Redesigning an antibody against a Bradyrhizobium HPP family protein

The target is an HPP family protein from Bradyrhizobium, possibly just one domain of it: MYEFLQETVANNMTKSARSVAPEMTVGDLYRLFARDDYDAYPVLRDDVVVGFVTKLDALKTFAFTPDQMLPHYADRMGTTVDEIMSSEVIAVEPDVNLQRVLQLMVANRLKSLPVIDRYHHLLGIIAREDVMRALARCTKRQAPSFVPCETARRLRLV

The starting antibody Fv, with heavy (HC) and light (LC) chains each numbered sequentially: VH: EVQLVQSGAEVKEPGSSVKVSCKASGGTFRKYYISWVRQAPGQGLEWMGVIIPRSGFTNYAQKFQGRVTITADESTTTVYMELSSLRSDDTALYYCARDEKKRKGGYSYYAGFDPWGQGTLVTVSS VL: AIRMTQSPSSLSASVGDRVTITCRASQSIRRDLNWYQQKPGKAPKVLIYGADNLESGVPSRFSGSGSGTDFTLTISRLQPEDFATYYCQQYETYDSSFGGGTKVEIK

Predicted complex (target, then binder):
Amino acid sequence: MYEFLQETVANNMTKSARSVAPEMTVGDLYRLFARDDYDAYPVLRDDVVVGFVTKLDALKTFAFTPDQMLPHYADRMGTTVDEIMSSEVIAVEPDVNLQRVLQLMVANRLKSLPVIDRYHHLLGIIAREDVMRALARCTKRQAPSFVPCETARRLRLV
Amino acid sequence: EVQLVQSGAEVKEPGSSVKVSCKASGGTFRKYYISWVRQAPGQGLEWMGVIIPRSGFTNYAQKFQGRVTITADESTTTVYMELSSLRSDDTALYYCARDEKKRKGGYSYYAGFDPWGQGTLVTVSS
Amino acid sequence: AIRMTQSPSSLSASVGDRVTITCRASQSIRRDLNWYQQKPGKAPKVLIYGADNLESGVPSRFSGSGSGTDFTLTISRLQPEDFATYYCQQYETYDSSFGGGTKVEIK
Repeated sequence: MYEFLQETVANNMTKSARSVAPEMTVGDLYRLFARDDYDAYPVLRDDVVVGFVTKLDALKTFAFTPDQMLPHYADRMGTTVDEIMSSEVIAVEPDVNLQRVLQLMVANRLKSLPVIDRYHHLLGIIAREDVMRALARCTKRQAPSFVPCETARRLRLV
Repeated sequence: EVQLVQSGAEVKEPGSSVKVSCKASGGTFRKYYISWVRQAPGQGLEWMGVIIPRSGFTNYAQKFQGRVTITADESTTTVYMELSSLRSDDTALYYCARDEKKRKGGYSYYAGFDPWGQGTLVTVSS
Repeated sequence: AIRMTQSPSSLSASVGDRVTITCRASQSIRRDLNWYQQKPGKAPKVLIYGADNLESGVPSRFSGSGSGTDFTLTISRLQPEDFATYYCQQYETYDSSFGGGTKVEIK
């Protein structure tokens, strides 16, 4: 567990290989989600993170549309990412510790966070799965209880 | 159009260091992800590390951690790779390469290393 | 780091043969896998990106498939210019790693 408290975003983030533009339609976004095994995309304008869009955000477009309104479904598919995305983006820089990431995820009920540089350009994504993988690694390699249990009591995550 | 031009071949003594340059032209240098990959004679590709010049972010392969340093100079649009404590099995062709980003409509994704530099042969005499 | 196991390490084939090369990741890399071709004295060249997307200018006899941990490169009708070494590469993480390579030789 002590080694986990020293883990950083940089060493555990996924390289964000994919992103979407604010003007992308929900129809095109839905096709991406249907094909790809991703739960969310960062939204970039001129390579700067301006938003974050999830499968749930896309599905909300249909949650309040009556079944008899098929032309309205077609209109909903033309809605743009910037109309449904989270514009209040919670993000971290690569040197941030994973404990801080956990705090942000819990406080804001987030499954993942974009990783940005100081100019707000996208570097990657840190997801709940990445944090869980790091925690499993540190627990597996941890020496018997004598050393790590006694030095970082309030920062332990078990 | 992005091009990567590397410094010339070098012959080195064991225990010394080598610093290879990779000058980029075209595109926006600070946005590039530049990786270094080496290939020993008759062997496969071996990833060494990456830099993102705009952030200074680096990540190195475990094998080279402590011996490799990758730096960037935005004013000259040049990336450098320095390998220290050279030994004969460091004889290889050293490439720099950019991680290519593609865009289709409003969708962006990375699509492998392109372009590659021409390679720099580093020979460590035994 | 994610370990990429590529097989076979070499194979002999004739022009017109169907060739299959496999790559296995030590953990899921989703579809974040590229295939490269390298000829002697040249830098590697991207053939396939994102597991199954053909790079512009690459002949349609090349195809990729797979997701998660198991991936395949297929050459449907081997041509004389396809005798080369092929590498897979994961790019799920920054410590991007290559498979050991598959040398395709003339029989």

All structures and binding changes here are computed predictions, not laboratory measurements.

1. HC Y33R with LC D52N and Y94H is predicted to impair binding severely. In the parent sequence (the best design so far), HC Tyr33 and LC Tyr94 hydrogen-bond to the backbone of target Leu122 and Leu123, respectively. LC Tyr94 also rests against target Met13 and Lys15, while LC Asp52 has no stable contact. The mutant cannot be placed reliably, perhaps for want of those tyrosines, and is dropped.

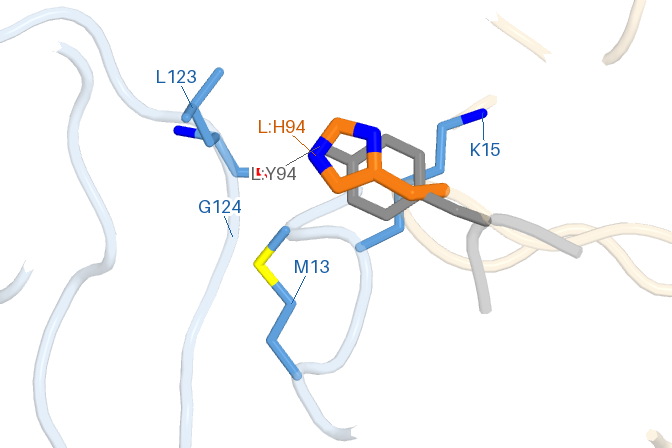
LC Y94H overlaid on the parent pose near target Met13, Lys15 and Leu123, with the old side chain gray, the new orange and the target blue. In every panel, a dashed line is a polar contact in that particular model; only those that persist from model to model count as bonds in the text.

2. What HC Y33F and Y110H with LC R30E produce is much weaker predicted binding. HC Phe33 lacks the hydroxyl that reached target Leu122, HC Tyr110 only grazed the target, and LC Glu30 reverses a charge that lay against target Tyr38. No dependable pose emerges to separate these effects.

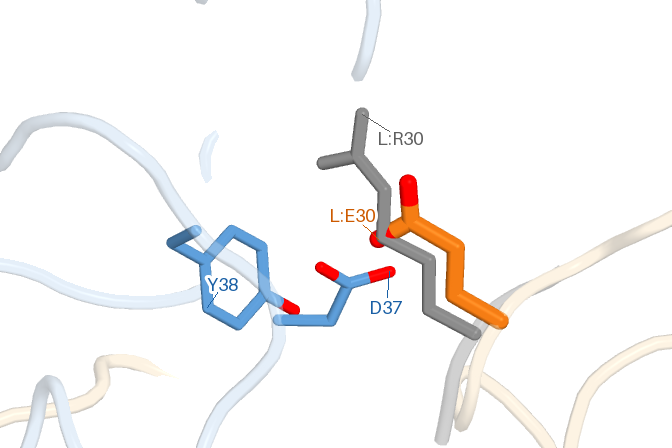
LC R30E overlaid on the parent pose near target Asp37 and Tyr38.

3. Within the binder, HC I52V and S108Y increase predicted affinity. HC Tyr108 keeps serine's backbone hydrogen bond to target Ser19 and lays its ring along Ser19, Val20 and Ala21. HC Val52, like isoleucine, just brushes target Leu123, and HC Asn59 gains a bond to target Ala10's backbone. The added packing may help, though neither substitution is tested alone. Both enter the parent sequence.

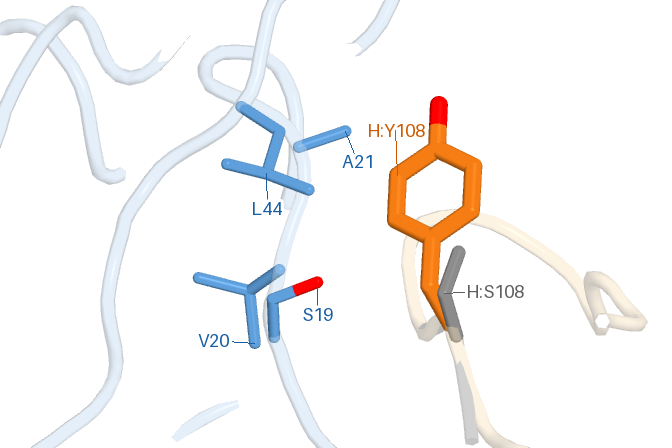
HC S108Y beside target Ser19, Val20, Ala21 and Leu44.

4. LC D32F, G50R and Y94V on the target: a large predicted impairment. LC Asp32's salt bridge to target Arg18 goes, and LC Arg50 brings positive charge near that same arginine. LC Val94 cannot supply tyrosine's hydrogen bond. Any of these could explain why the mutant finds no convincing pose.

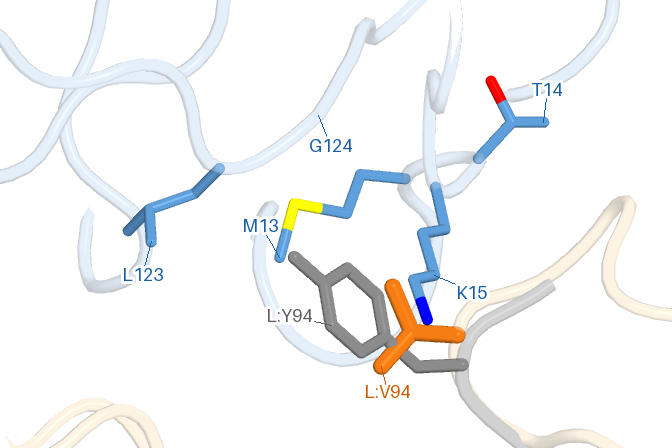
LC Y94V overlaid on the parent pose near target Met13, Lys15 and Leu123.

5. For the HC D99N and LC T93N mutant, predicted binding deteriorates sharply. HC Asp99 formed a salt bridge with target Lys15, which LC Thr93 only skimmed. Asparagine keeps aspartate's shape without its charge, so the lost pairing is the likelier cause, although the mutant's pose is too uncertain to tell.

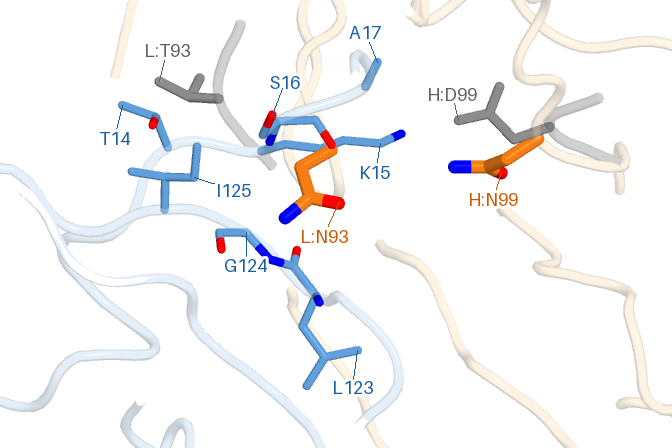
HC D99N and LC T93N overlaid on the parent pose around target Lys15.

6. LC Q27M, Y91N and Y94F are expected to impair binding greatly. LC Met27 settles against target Arg133, and LC Asn91 trades packing on target Ala17 for hydrogen bonds to Lys15 and Ser16. LC Phe94 still meets target Met13 and Lys15 but loses both packing and hydrogen bonding at Leu123, suggesting that the hydroxyl matters.

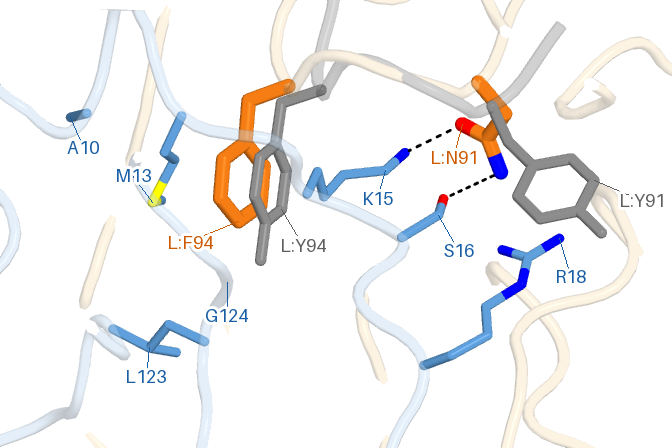
LC Y94F and Y91N near target Met13, Lys15, Ser16 and Leu123.

7. What HC S55Y, G106F and Y107W produce is far weaker modelled binding, with no reliable pose. HC Ser55 lay against target Asp117, and HC Gly106 bonded backbone to backbone with target Ala21. HC Tyr107 hydrogen-bonded to target Arg18 and Asp36 and packed against Leu32. All three replacements are bulkier, so crowding is plausible.

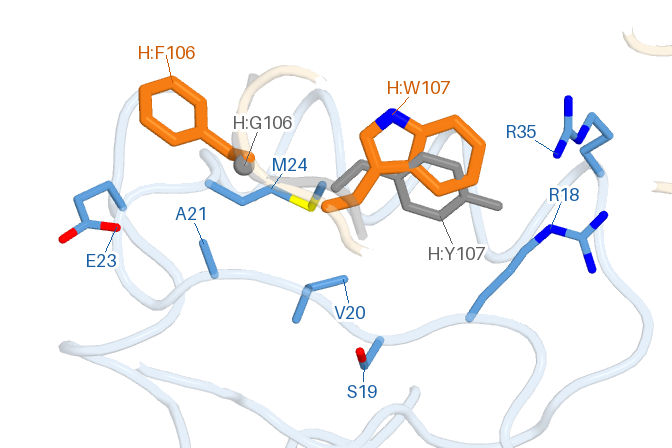
HC Y107W and G106F near target Arg18, Ala21 and Met24.

8. Within the binder, HC R30S and LC E92L leave predicted affinity about the same. HC position 30 has no lasting contact either way. LC Leu92 keeps the backbone bond to target Lys15, adds one to Ser16 and leans on Thr14. These additions bring no clear gain, and the parent sequence stays.

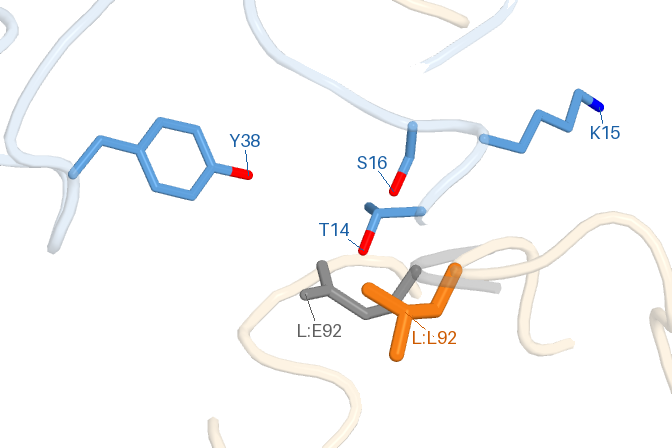
LC E92L beside target Thr14, Lys15 and Ser16.

9. HC S55Y, G106R and Y108T on the target: a severe predicted impairment, without a trustworthy pose. HC Thr108 gives up the ring that covered target Ser19 to Ala21. As in mutant 7, HC positions 55 and 106 both grow, hinting that at least one needs to stay small.

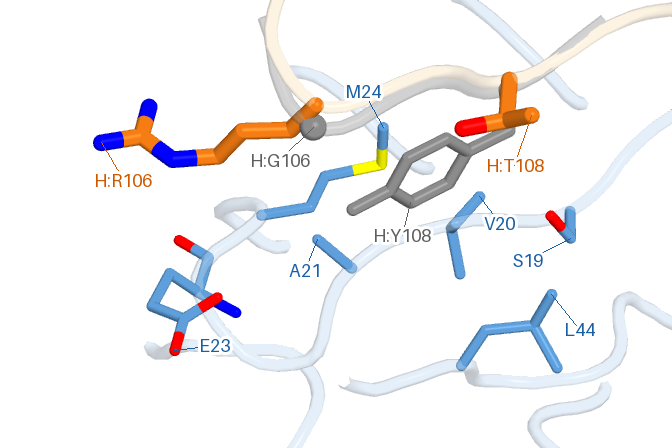
HC G106R and Y108T overlaid on the parent pose near target Ser19, Val20 and Ala21.

10. For the HC R54L, HC Y108H and LC D32Y mutant, computed binding deteriorates greatly. HC His108 adds hydrogen bonds to target Ser19, and LC Tyr32 engages target Ser16, Arg18 and Tyr38. However, two salt bridges disappear: HC Arg54 to target Asp117, and LC Asp32 to target Arg18. The new contacts, including HC Leu54 against target Tyr119, apparently cannot compensate.

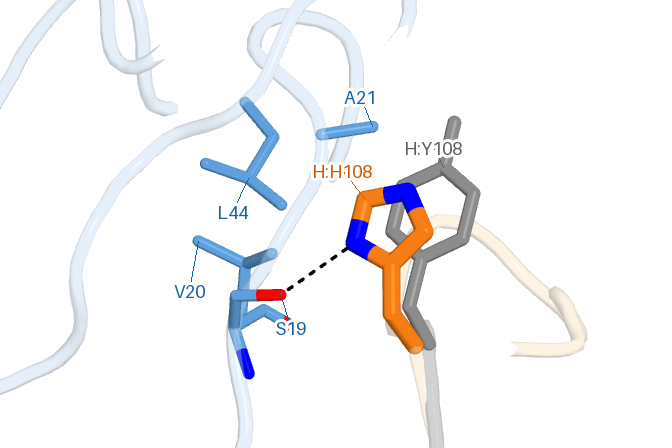
HC Y108H beside target Ser19, Val20, Ala21 and Leu44.

11. HC F57V and K101R are predicted to impair binding. HC Arg101 preserves the salt bridge to target Asp47 and also reaches Leu44 and Leu122. The smaller HC Val57 keeps target Pro94 but loses Met13 and Leu123, and that lost hydrophobic cover may outweigh the gains.

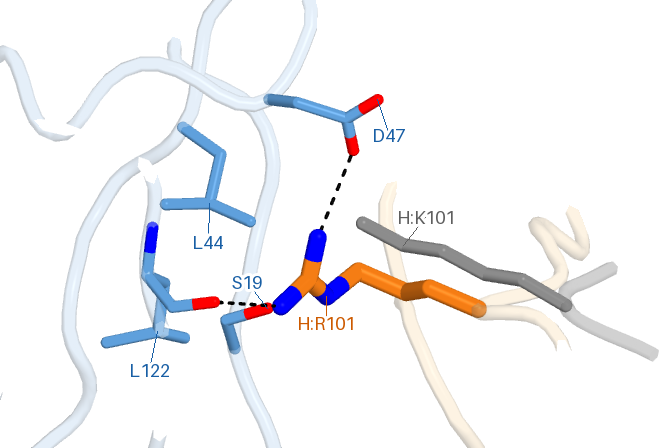
HC K101R near target Leu44, Asp47 and Leu122.

12. What HC Y33F and S55R with LC Y94I produce is much weaker predicted binding. Both hydroxyls that bonded to the backbone of target Leu122 and Leu123 are gone. HC Arg55 might have paired with target Asp117, but no credible pose forms.

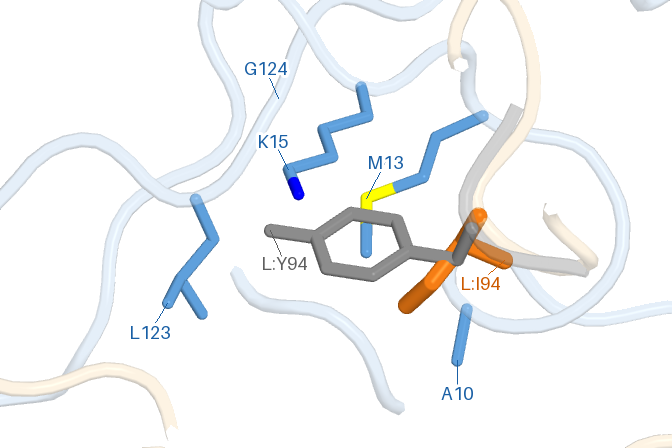
LC Y94I overlaid on the parent pose near target Met13, Lys15 and Leu123.

13. Within the binder, HC R103S, Y108S and Y109H do not appreciably alter predicted affinity. HC Ser103 loses a salt bridge to target Glu23, while HC His109 sits more firmly against target Arg18. HC Ser108 sheds the ring's packing but retains the backbone bond to target Ser19, so tyrosine looks dispensable in this combination. Nothing is carried forward.

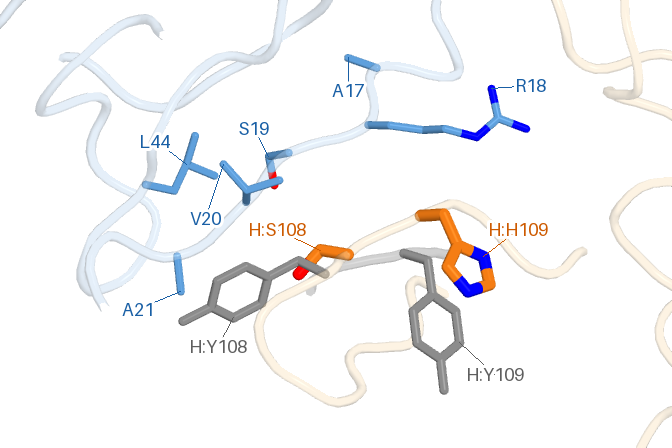
HC Y108S and Y109H near target Arg18, Ser19 and Val20.

14. HC T58I with LC Y91D and E92L on the target: a predicted wash. LC Asp91 exchanges packing on target Ala17 for a salt bridge to Lys15, LC Leu92 again meets target Thr14, and HC Ile58 makes no stable contact. HC Tyr33 and Asn59 lose their bonds to the target backbone, possibly cancelling the gains. The parent sequence stands.

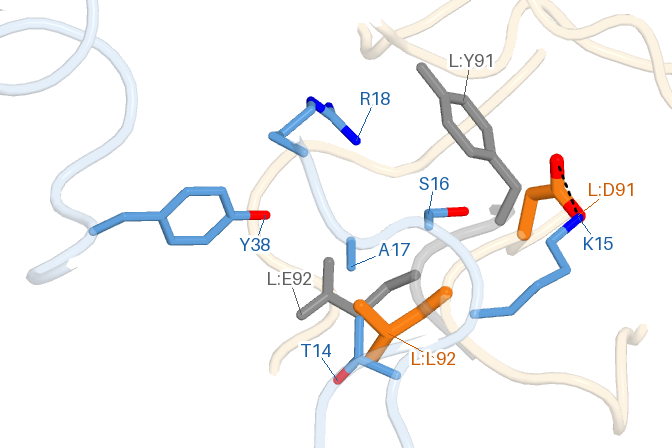
LC E92L and Y91D near target Thr14, Lys15 and Ser16.

15. For the HC G56D, HC K104E and LC E92L mutant, predicted binding improves. HC Glu104 forms a salt bridge with target Arg35 where lysine had no steady partner, and LC Arg31 no longer sits close to that like charge. HC Asp56 makes no lasting contact. Because LC Leu92, again against target Thr14, appeared in two neutral mutants, better charge matching is the likelier explanation. All three substitutions are kept.

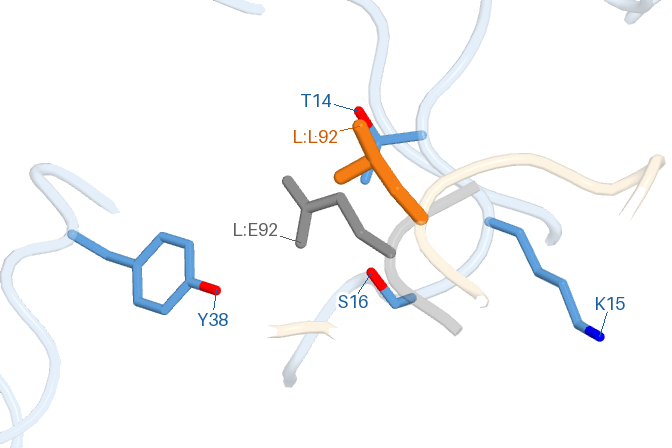
LC E92L beside target Thr14, Lys15, Ser16 and Tyr38.

16. HC P53I and R103D with LC Y91D are expected to improve binding. LC Asp91 swaps packing on target Ser16 for a salt bridge to Lys15, while neither HC position holds a steady contact before or after. HC Tyr33 shifts from target Leu122 to Lys15, and HC Lys31 loses its bridge to target Asp47. A second acid at target Lys15 may help, but mutant 14 had it without benefit, so the contacts explain this only partly. This becomes the parent sequence.

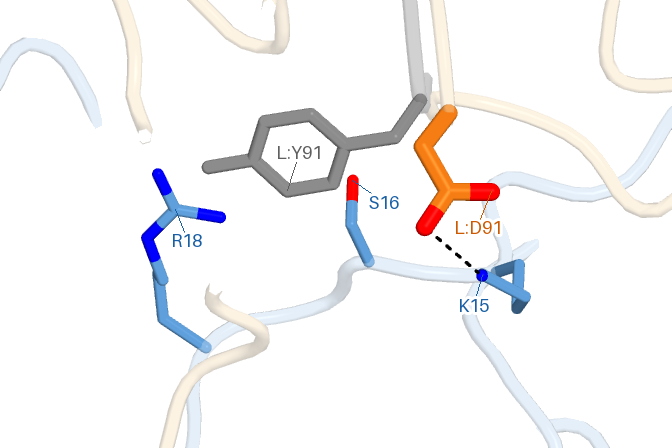
LC Y91D near target Lys15, Ser16 and Arg18.

17. What HC Y33I and LC N53S produce is essentially unaltered predicted binding. HC Ile33 loses the ring's contact with target Lys15, and LC position 53 has no stable partner either way. HC Tyr33 thus seems replaceable in this background, where its hydrogen bond is already gone. Neither substitution is kept.

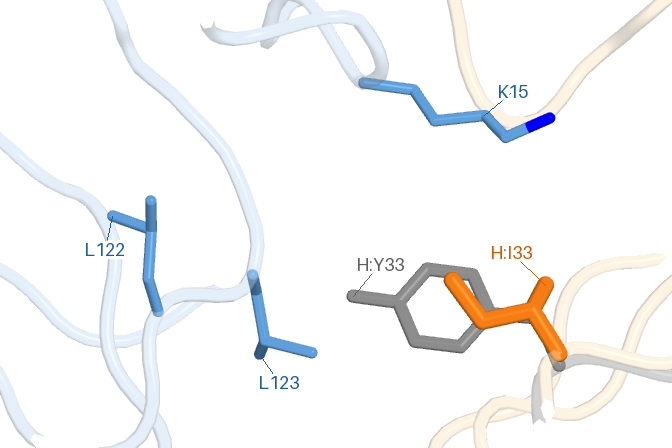
HC Y33I near target Lys15, Leu122 and Leu123.

The best design is mutant 16, predicted to bind far better than the start. It carries HC I52V, P53I, G56D, R103D, K104E and S108Y, plus LC Y91D and E92L: VH: EVQLVQSGAEVKEPGSSVKVSCKASGGTFRKYYISWVRQAPGQGLEWMGVIVIRSDFTNYAQKFQGRVTITADESTTTVYMELSSLRSDDTALYYCARDEKKDEGGYYYYAGFDPWGQGTLVTVSS VL: AIRMTQSPSSLSASVGDRVTITCRASQSIRRDLNWYQQKPGKAPKVLIYGADNLESGVPSRFSGSGSGTDFTLTISRLQPEDFATYYCQQDLTYDSSFGGGTKVEIK

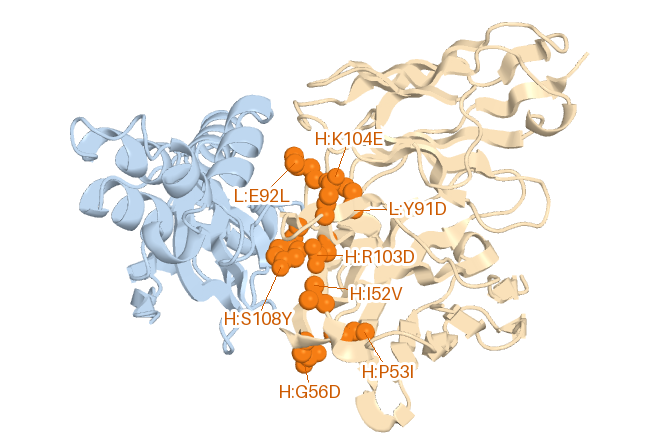
The final complex, target pale blue and binder pale orange, with side chains that differ from the start as orange spheres.

For this target, the predictions favor matched charges: acids at HC 99 and LC 91 for target Lys15, an acid at LC 32 for target Arg18, and bases at HC 54 and 101 for target Asp47. An acid at HC 104 may help too, though its bridge to target Arg35 is not evident in the final model.

They also favor aromatics: LC Tyr94 and HC Phe57 around target Met13, with the tyrosine bonding to target Leu123, and HC Tyr107 between target Arg18 and Asp36. Backbone bonds from HC 106, HC 108 and LC 92 hold the target loop spanning Lys15 to Ala21, and the latter two positions tolerate different side chains.

The changes to avoid are replacing LC Tyr94, removing the charge at HC 99 or LC 32, shrinking HC Phe57, and enlarging HC Ser55 or Gly106. Each came with other substitutions, so these cautions remain inferences.